Scientist: The target is lactoylglutathione lyase from Shouchella, or possibly one domain of it: MDHFQIDHIAIAVPSLNTSLPLFEQALQATASHEERLPHHHINAVFINGRGVGYELIEPHPSNVSLQRFLAKQNNRPAFHHIAFSVANIETAIGMLKEKHVRLTSELPLIGSFGRKVAFIHPSSTGGLLVELCEGKT

The starting design is a 69-residue minibinder: EPDFLSDEAAGIVAAELVQHVKNGELTVDEAAAQVKRLFSPRERRDIRRALRDLYGGDPIAEALIERIR

Modelled complex:
Amino acid sequence: MDHFQIDHIAIAVPSLNTSLPLFEQALQATASHEERLPHHHINAVFINGRGVGYELIEPHPSNVSLQRFLAKQNNRPAFHHIAFSVANIETAIGMLKEKHVRLTSELPLIGSFGRKVAFIHPSSTGGLLVELCEGKT
Amino acid sequence: EPDFLSDEAAGIVAAELVQHVKNGELTVDEAAAQVKRLFSPRERRDIRRALRDLYGGDPIAEALIERIR
């Protein structure tokens, strides 16, 4: 963890139209970037929080998995995952594999803002979904 | 239970697999082999469900569902 720095916290929301203004007011911050992620069937908006970002993710109607997650949370905003920045994603993947930390893929994927990302398997974190992302927000 | 994937995690895995195959980074067979190395038979059931839920009808997803059994 000394070599991984927190990059952002992702929060699942039922509606960006409703939730984004509330988070902007509560955090006294303004959305910095919006991105559609069609491969993941979500819309995402980023709020820059002085070194740590907040990513709000809204499911498309076709994203049954995220819709079920939100339904279990009574259709309220809920913590989805935490992300840490790394300098090089392939090096980080290799190091974690050598230390027997499980990943959800042996190759990085392209996430928000075109960044290479990887996810730690929840069994290695006691159930939390953890993302590694290359570079800086 | 210990070998189940949450809906969130299974959805991420399904999206990773489809992206890697569509981008030519893995063949369907290579993607299926990776899944068998990384996930238990029980977890593979959750991944197949996520592939159907997110990508039902997509030829890559259908091929993956068949290979991951």

Where do they meet?

Colleague: The binder's first helix lies across target F69, F119 and L129 and reaches T104. Its second helix meets the target loop around S105 and E106, and its third touches target R102, H121, R68 and H41. Every structure and binding effect here is a computational prediction, not a measurement.

Scientist: Does E16→R, in the binder's first helix, hurt or help?

Colleague: It is predicted to hurt badly. E16 hydrogen-bonds to target T104 and rests against L109, while the arginine design has no reliable placement. A longer, positive side chain probably cannot take over that hydrogen bond.

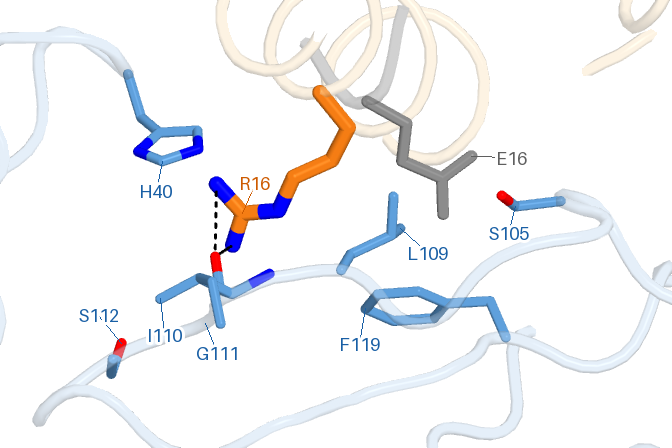
E16→R, with the old side chain gray, the new one orange and target residues, including S105, L109 and F119, blue. Each close-up shows one of several predicted models, with close polar atoms joined by dashes; only those that persist from model to model count as bonds in the text.

Scientist: Would the E16→N design lose grip?

Colleague: No, its predicted grip stays about the same. Asparagine gives up target T104 but still touches L109, so the hydrogen bond seems dispensable, and arginine's trouble is more likely its size or charge. The start remains the working design.

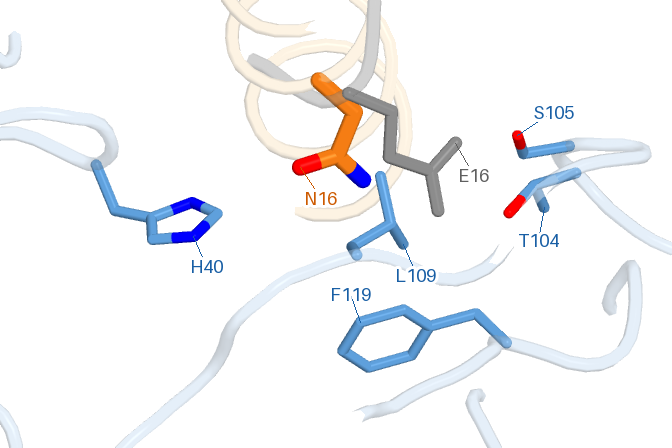
E16→N beside target T104, S105 and L109.

Scientist: Any penalty from R37→P in the second helix?

Colleague: Yes, a predicted penalty. R37 forms a salt bridge with target E106, and with proline the binder's position becomes uncertain. Proline removes the charge and may also distort the helix.

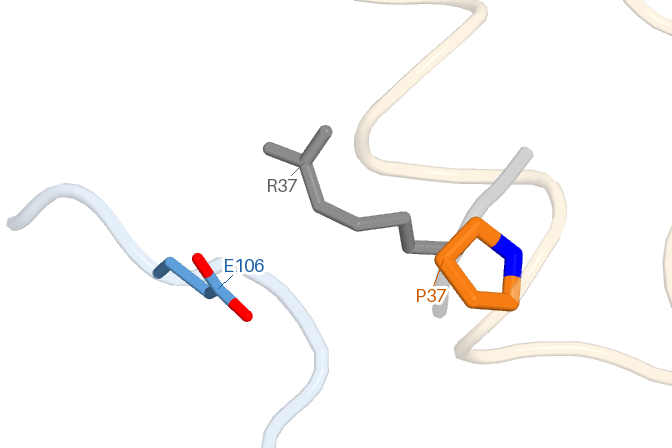
R37→P beside target E106.

Scientist: Does L26→Y, in the loop after the first helix, sacrifice binding strength?

Colleague: No, computed strength is roughly preserved. Either side chain can cover the nonpolar target L107. Binder H20 loses its hydrogen bond to the backbone of target P108, and the change is not carried forward.

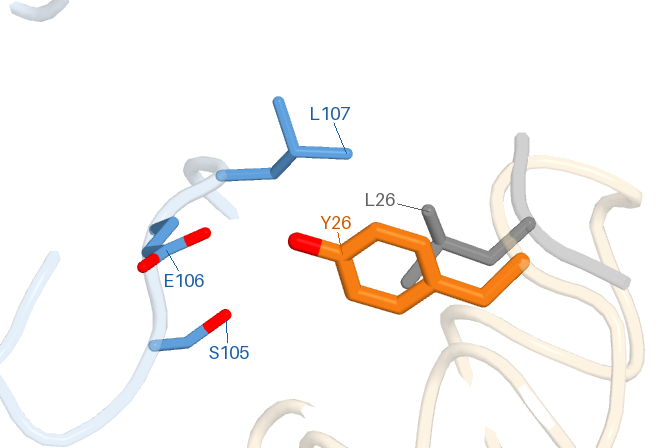
L26→Y near target S105, E106 and L107.

Scientist: Would you keep or drop Q34→E in the second helix?

Colleague: Drop it; predicted binding suffers. Q34 hydrogen-bonds to target S105 and the backbone of E106, whereas the new design cannot be placed with confidence. Glutamate lacks the amide's hydrogen-bond donor and brings negative charge near E106, either of which could explain the loss.

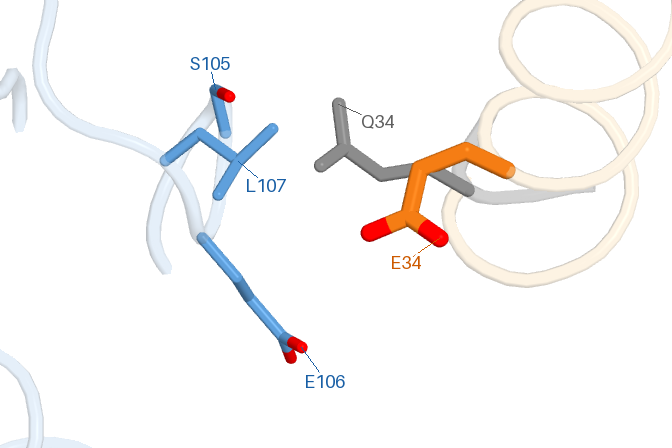
Q34→E near target S105, E106 and L107.

Scientist: Does R37→Y help or hurt?

Colleague: It hurts in the prediction, and no dependable arrangement emerges. Tyrosine suits a helix better than proline does, so their shared problem is probably the missing salt bridge to target E106.

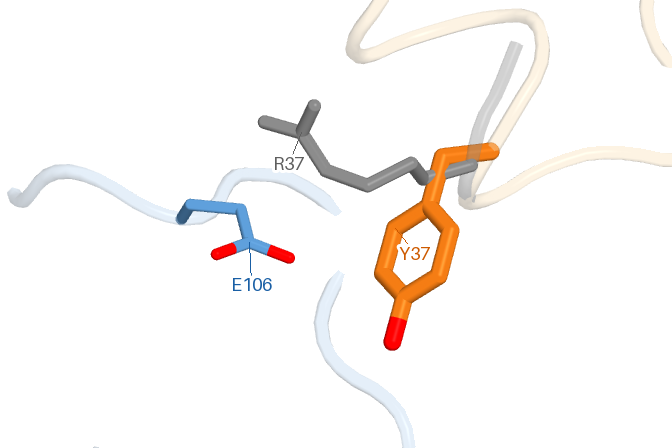
R37→Y beside target E106.

Scientist: Would E25→Y, in the loop after the first helix, loosen the grip?

Colleague: No, the modelled grip is about the same. Both residues only graze target L107, so the ring seems to have little to work with. The working design keeps E25.

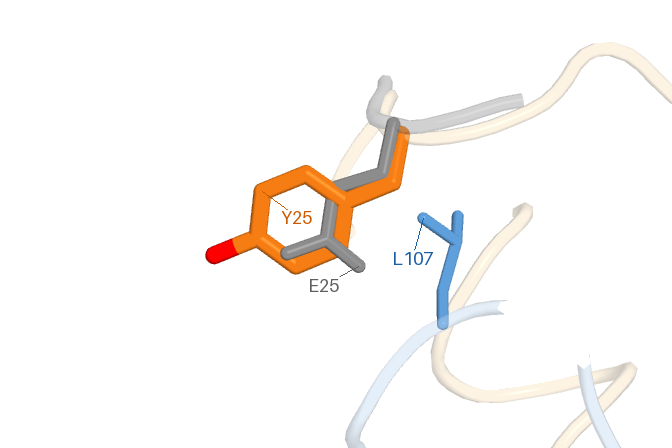
E25→Y beside target L107.

Scientist: Is there a penalty for E43→R in the third helix?

Colleague: Yes, a large one is predicted. E43 makes a salt bridge with target R102 and a hydrogen bond with H121. Arginine leaves the docking uncertain, plausibly because it ends those pairings and faces another positive charge.

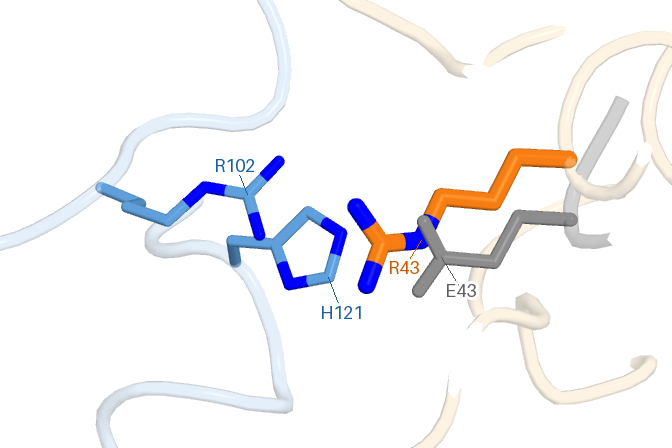
E43→R near target R102 and H121.

Scientist: Does E43→L sacrifice strength?

Colleague: Yes, predicted strength falls sharply, again without a trustworthy pose. Leucine is neutral, so repulsion alone cannot explain both results. Losing glutamate's polar contacts is the likelier common cause.

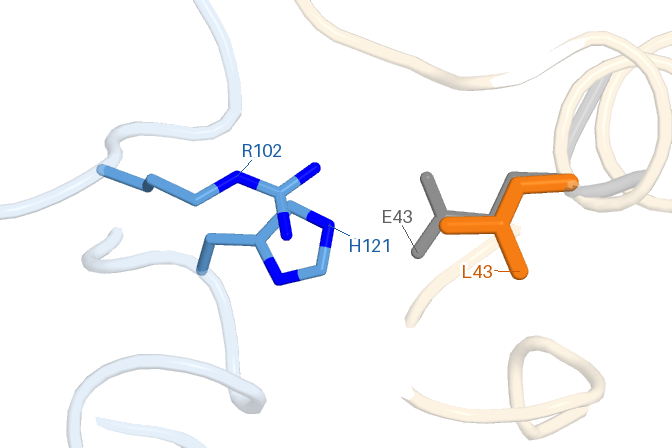
E43→L laid onto the earlier design's pose, with target R102 and H121.

Scientist: Keep or drop L38→Q in the second helix?

Colleague: Drop it; binding is expected to suffer. L38 lies against target S105 and E106, and its backbone hydrogen-bonds to R102. The glutamine design has no settled placement, perhaps because a polar amide fits that spot less well.

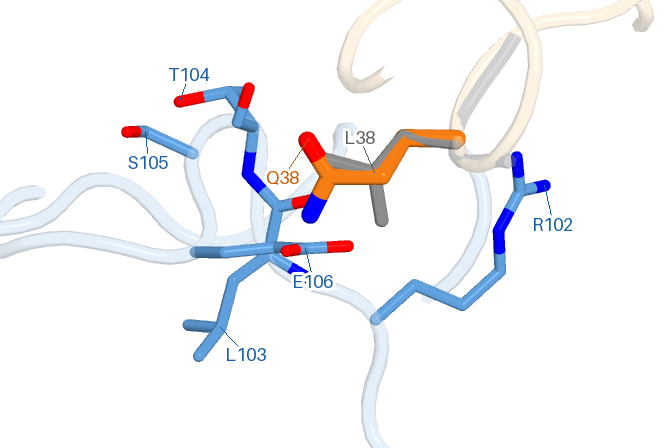
L38→Q along target R102 through E106.

Scientist: Does R49→W, in the third helix, hurt or help?

Colleague: Neither, by the prediction. R49 sits near the like-charged target R68. Tryptophan removes that potential repulsion but finds no lasting contact of its own, and the working design keeps arginine.

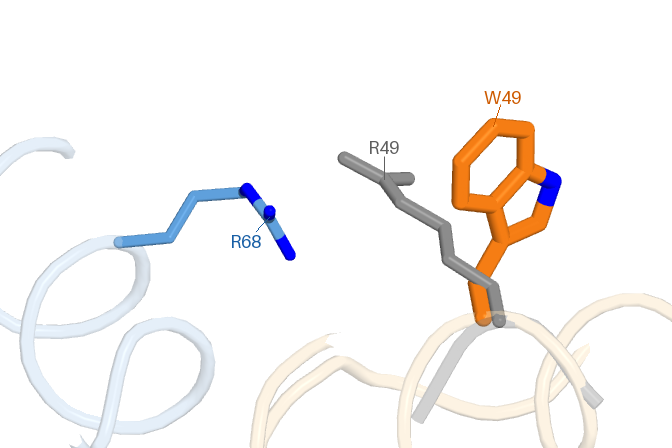
R49→W beside target R68.

Scientist: Would the L38→Y design lose grip?

Colleague: Yes, its predicted grip loosens greatly. Leucine's fit against target S105 and E106 gives way to an uncertain complex. The ring may be too bulky, and together with glutamine it suggests a preference for a moderately sized nonpolar side chain.

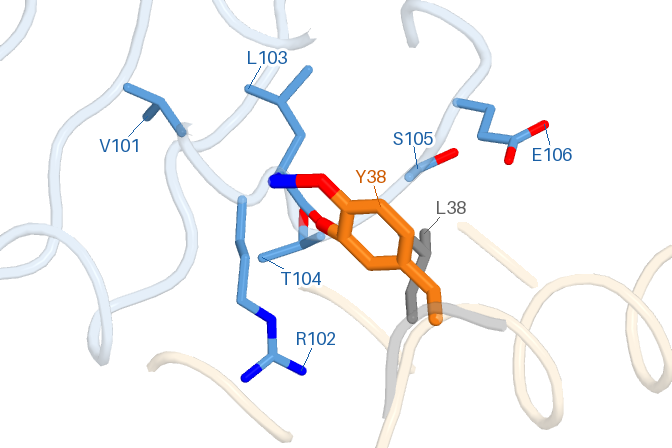
L38→Y along target V101 through E106.

Scientist: Any penalty from F39→N, in the loop after the second helix?

Colleague: None; it's a large predicted bonus, and this becomes the working design. Phenylalanine leans on target T104 and H121, while asparagine hydrogen-bonds to H121. A small amide may suit these polar neighbours better than a ring. The gain comes even though binder L38 loses its backbone hydrogen bond to target R102, and binder E43 loses its bonds to target R102 and H121.

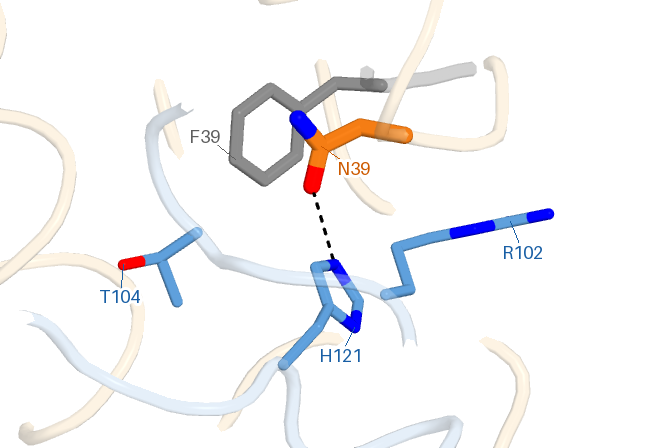
F39→N among target R102, T104 and H121.

Scientist: Does E8→A, in the first helix, sacrifice strength?

Colleague: No, computed strength improves, and the change joins F39→N in the working design. Glutamate presses against target F69 and H80, while alanine touches only F69. Removing a charge from this aromatic patch may be what helps. Binder F4 also settles onto target P122, S123 and G126, although binder L38 and Y55 stop packing against target S105 and H41, respectively.

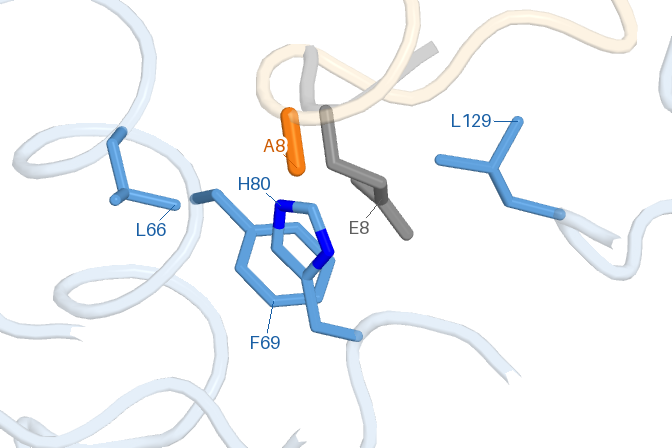
E8→A among target L66, F69, H80 and L129.

Scientist: Would you keep V35→A in the second helix, or drop it?

Colleague: Keep it; predicted binding improves, so it enters the working design. Neither residue steadily touches the target, but binder E16 gains packing against target S105, and binder L38 against target E106. The effect seems indirect, perhaps a small shift in how the helices sit.

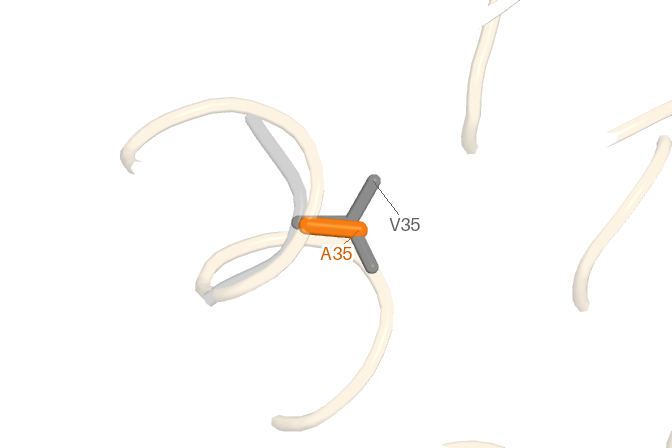
V35→A, with no target residue close enough to be drawn.

Scientist: Does A50→G, in the third helix, help or hurt?

Colleague: Neither, as modelled. Both residues merely brush target S65. Binder D53 gains a hydrogen bond to that serine, but glycine's flexibility may offset it. A50 stays.

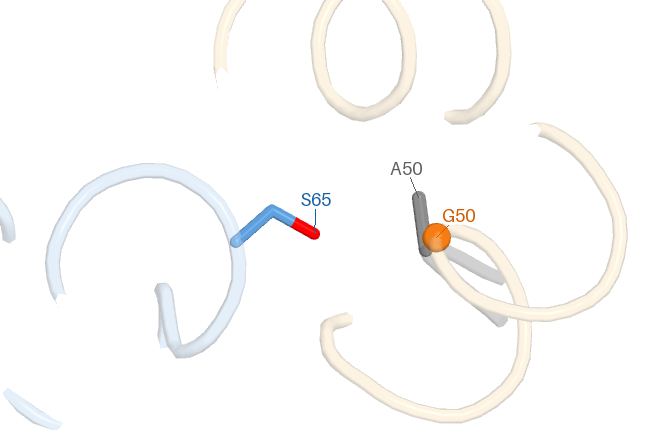
A50→G beside target S65.

Scientist: Would L54→E, in the same helix, cost any grip?

Colleague: No, the expected grip is about level. Leucine rests on target H41 and N63. Glutamate touches target N63 and V64 and hydrogen-bonds to the side chain and backbone of S65. Meanwhile binder I12 and A15 part from target H80 and H40, and binder Y55 loses its hydrogen bond to the backbone of target H39. It looks like an even trade, and L54 stays.

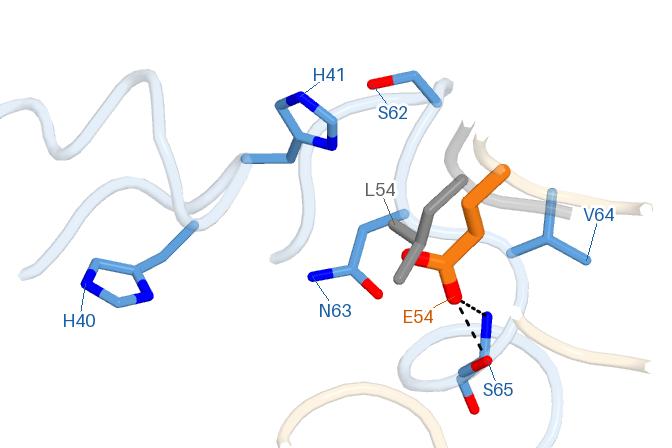
L54→E near target H41, N63, V64 and S65.

Scientist: Any penalty from S6→I, just before the first helix?

Colleague: Yes, a large predicted penalty. Serine touches target F69, while isoleucine holds no stable contact. Binder F4 leaves target P122, S123 and G126 for F69 and K72, and binder L5 picks up target G127. Serine often caps the start of a helix, so a branched nonpolar replacement may rearrange this segment.

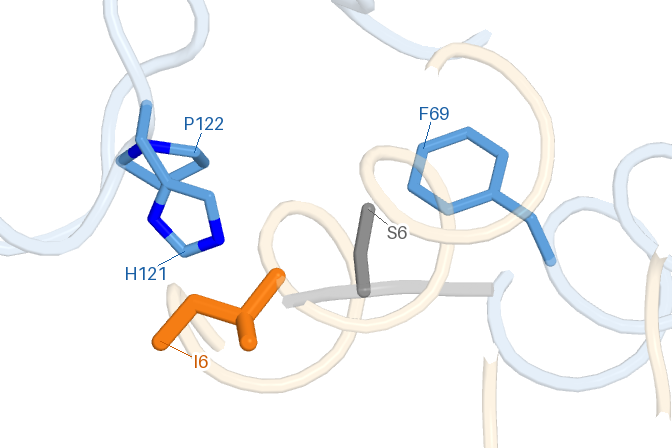
S6→I near target F69, H121 and P122.

Scientist: Which design ranks best overall?

Colleague: The one with E8→A + V35→A + F39→N, which has a confidently modelled interface and is predicted to bind far better than the start: EPDFLSDAAAGIVAAELVQHVKNGELTVDEAAAQAKRLNSPRERRDIRRALRDLYGGDPIAEALIERIR

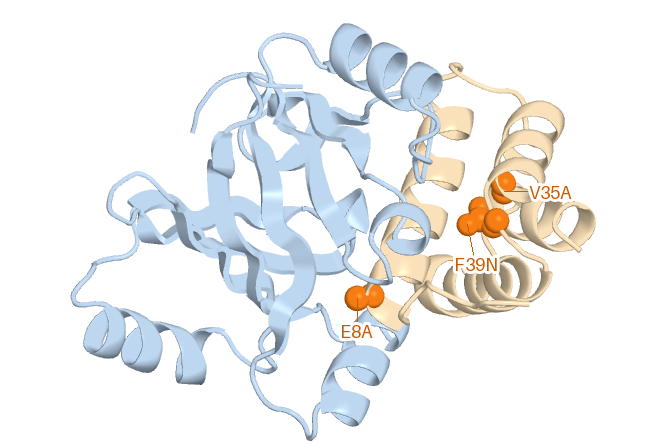
The whole final complex, with the target pale blue, the binder pale orange and the side chains from E8→A + V35→A + F39→N as orange spheres.

Scientist: So what does this target want from a binder?

Colleague: The predictions favor a first helix with small or aliphatic side chains: binder A8, A9 and I12 against target F69, L129 and F119. Binder D7 and D53 pair with target R68 nearby, though neither is varied here. Along the target's S105 and E106 loop, the predictions favor an amide at binder position 34, a positive charge at 37 and leucine at 38. They also prefer alanine to valine at 35, a small amide at 39 facing target H121, and serine to isoleucine at 6.

They argue against arginine at binder position 16, an acid at 34, proline or tyrosine at 37, and glutamine or tyrosine at 38. Arginine or leucine at 43 is very costly in the starting design, although E43's contacts are absent from the best one. The changes at 25, 26, 49, 50 and 54 make little predicted difference, even where they add hydrogen bonds.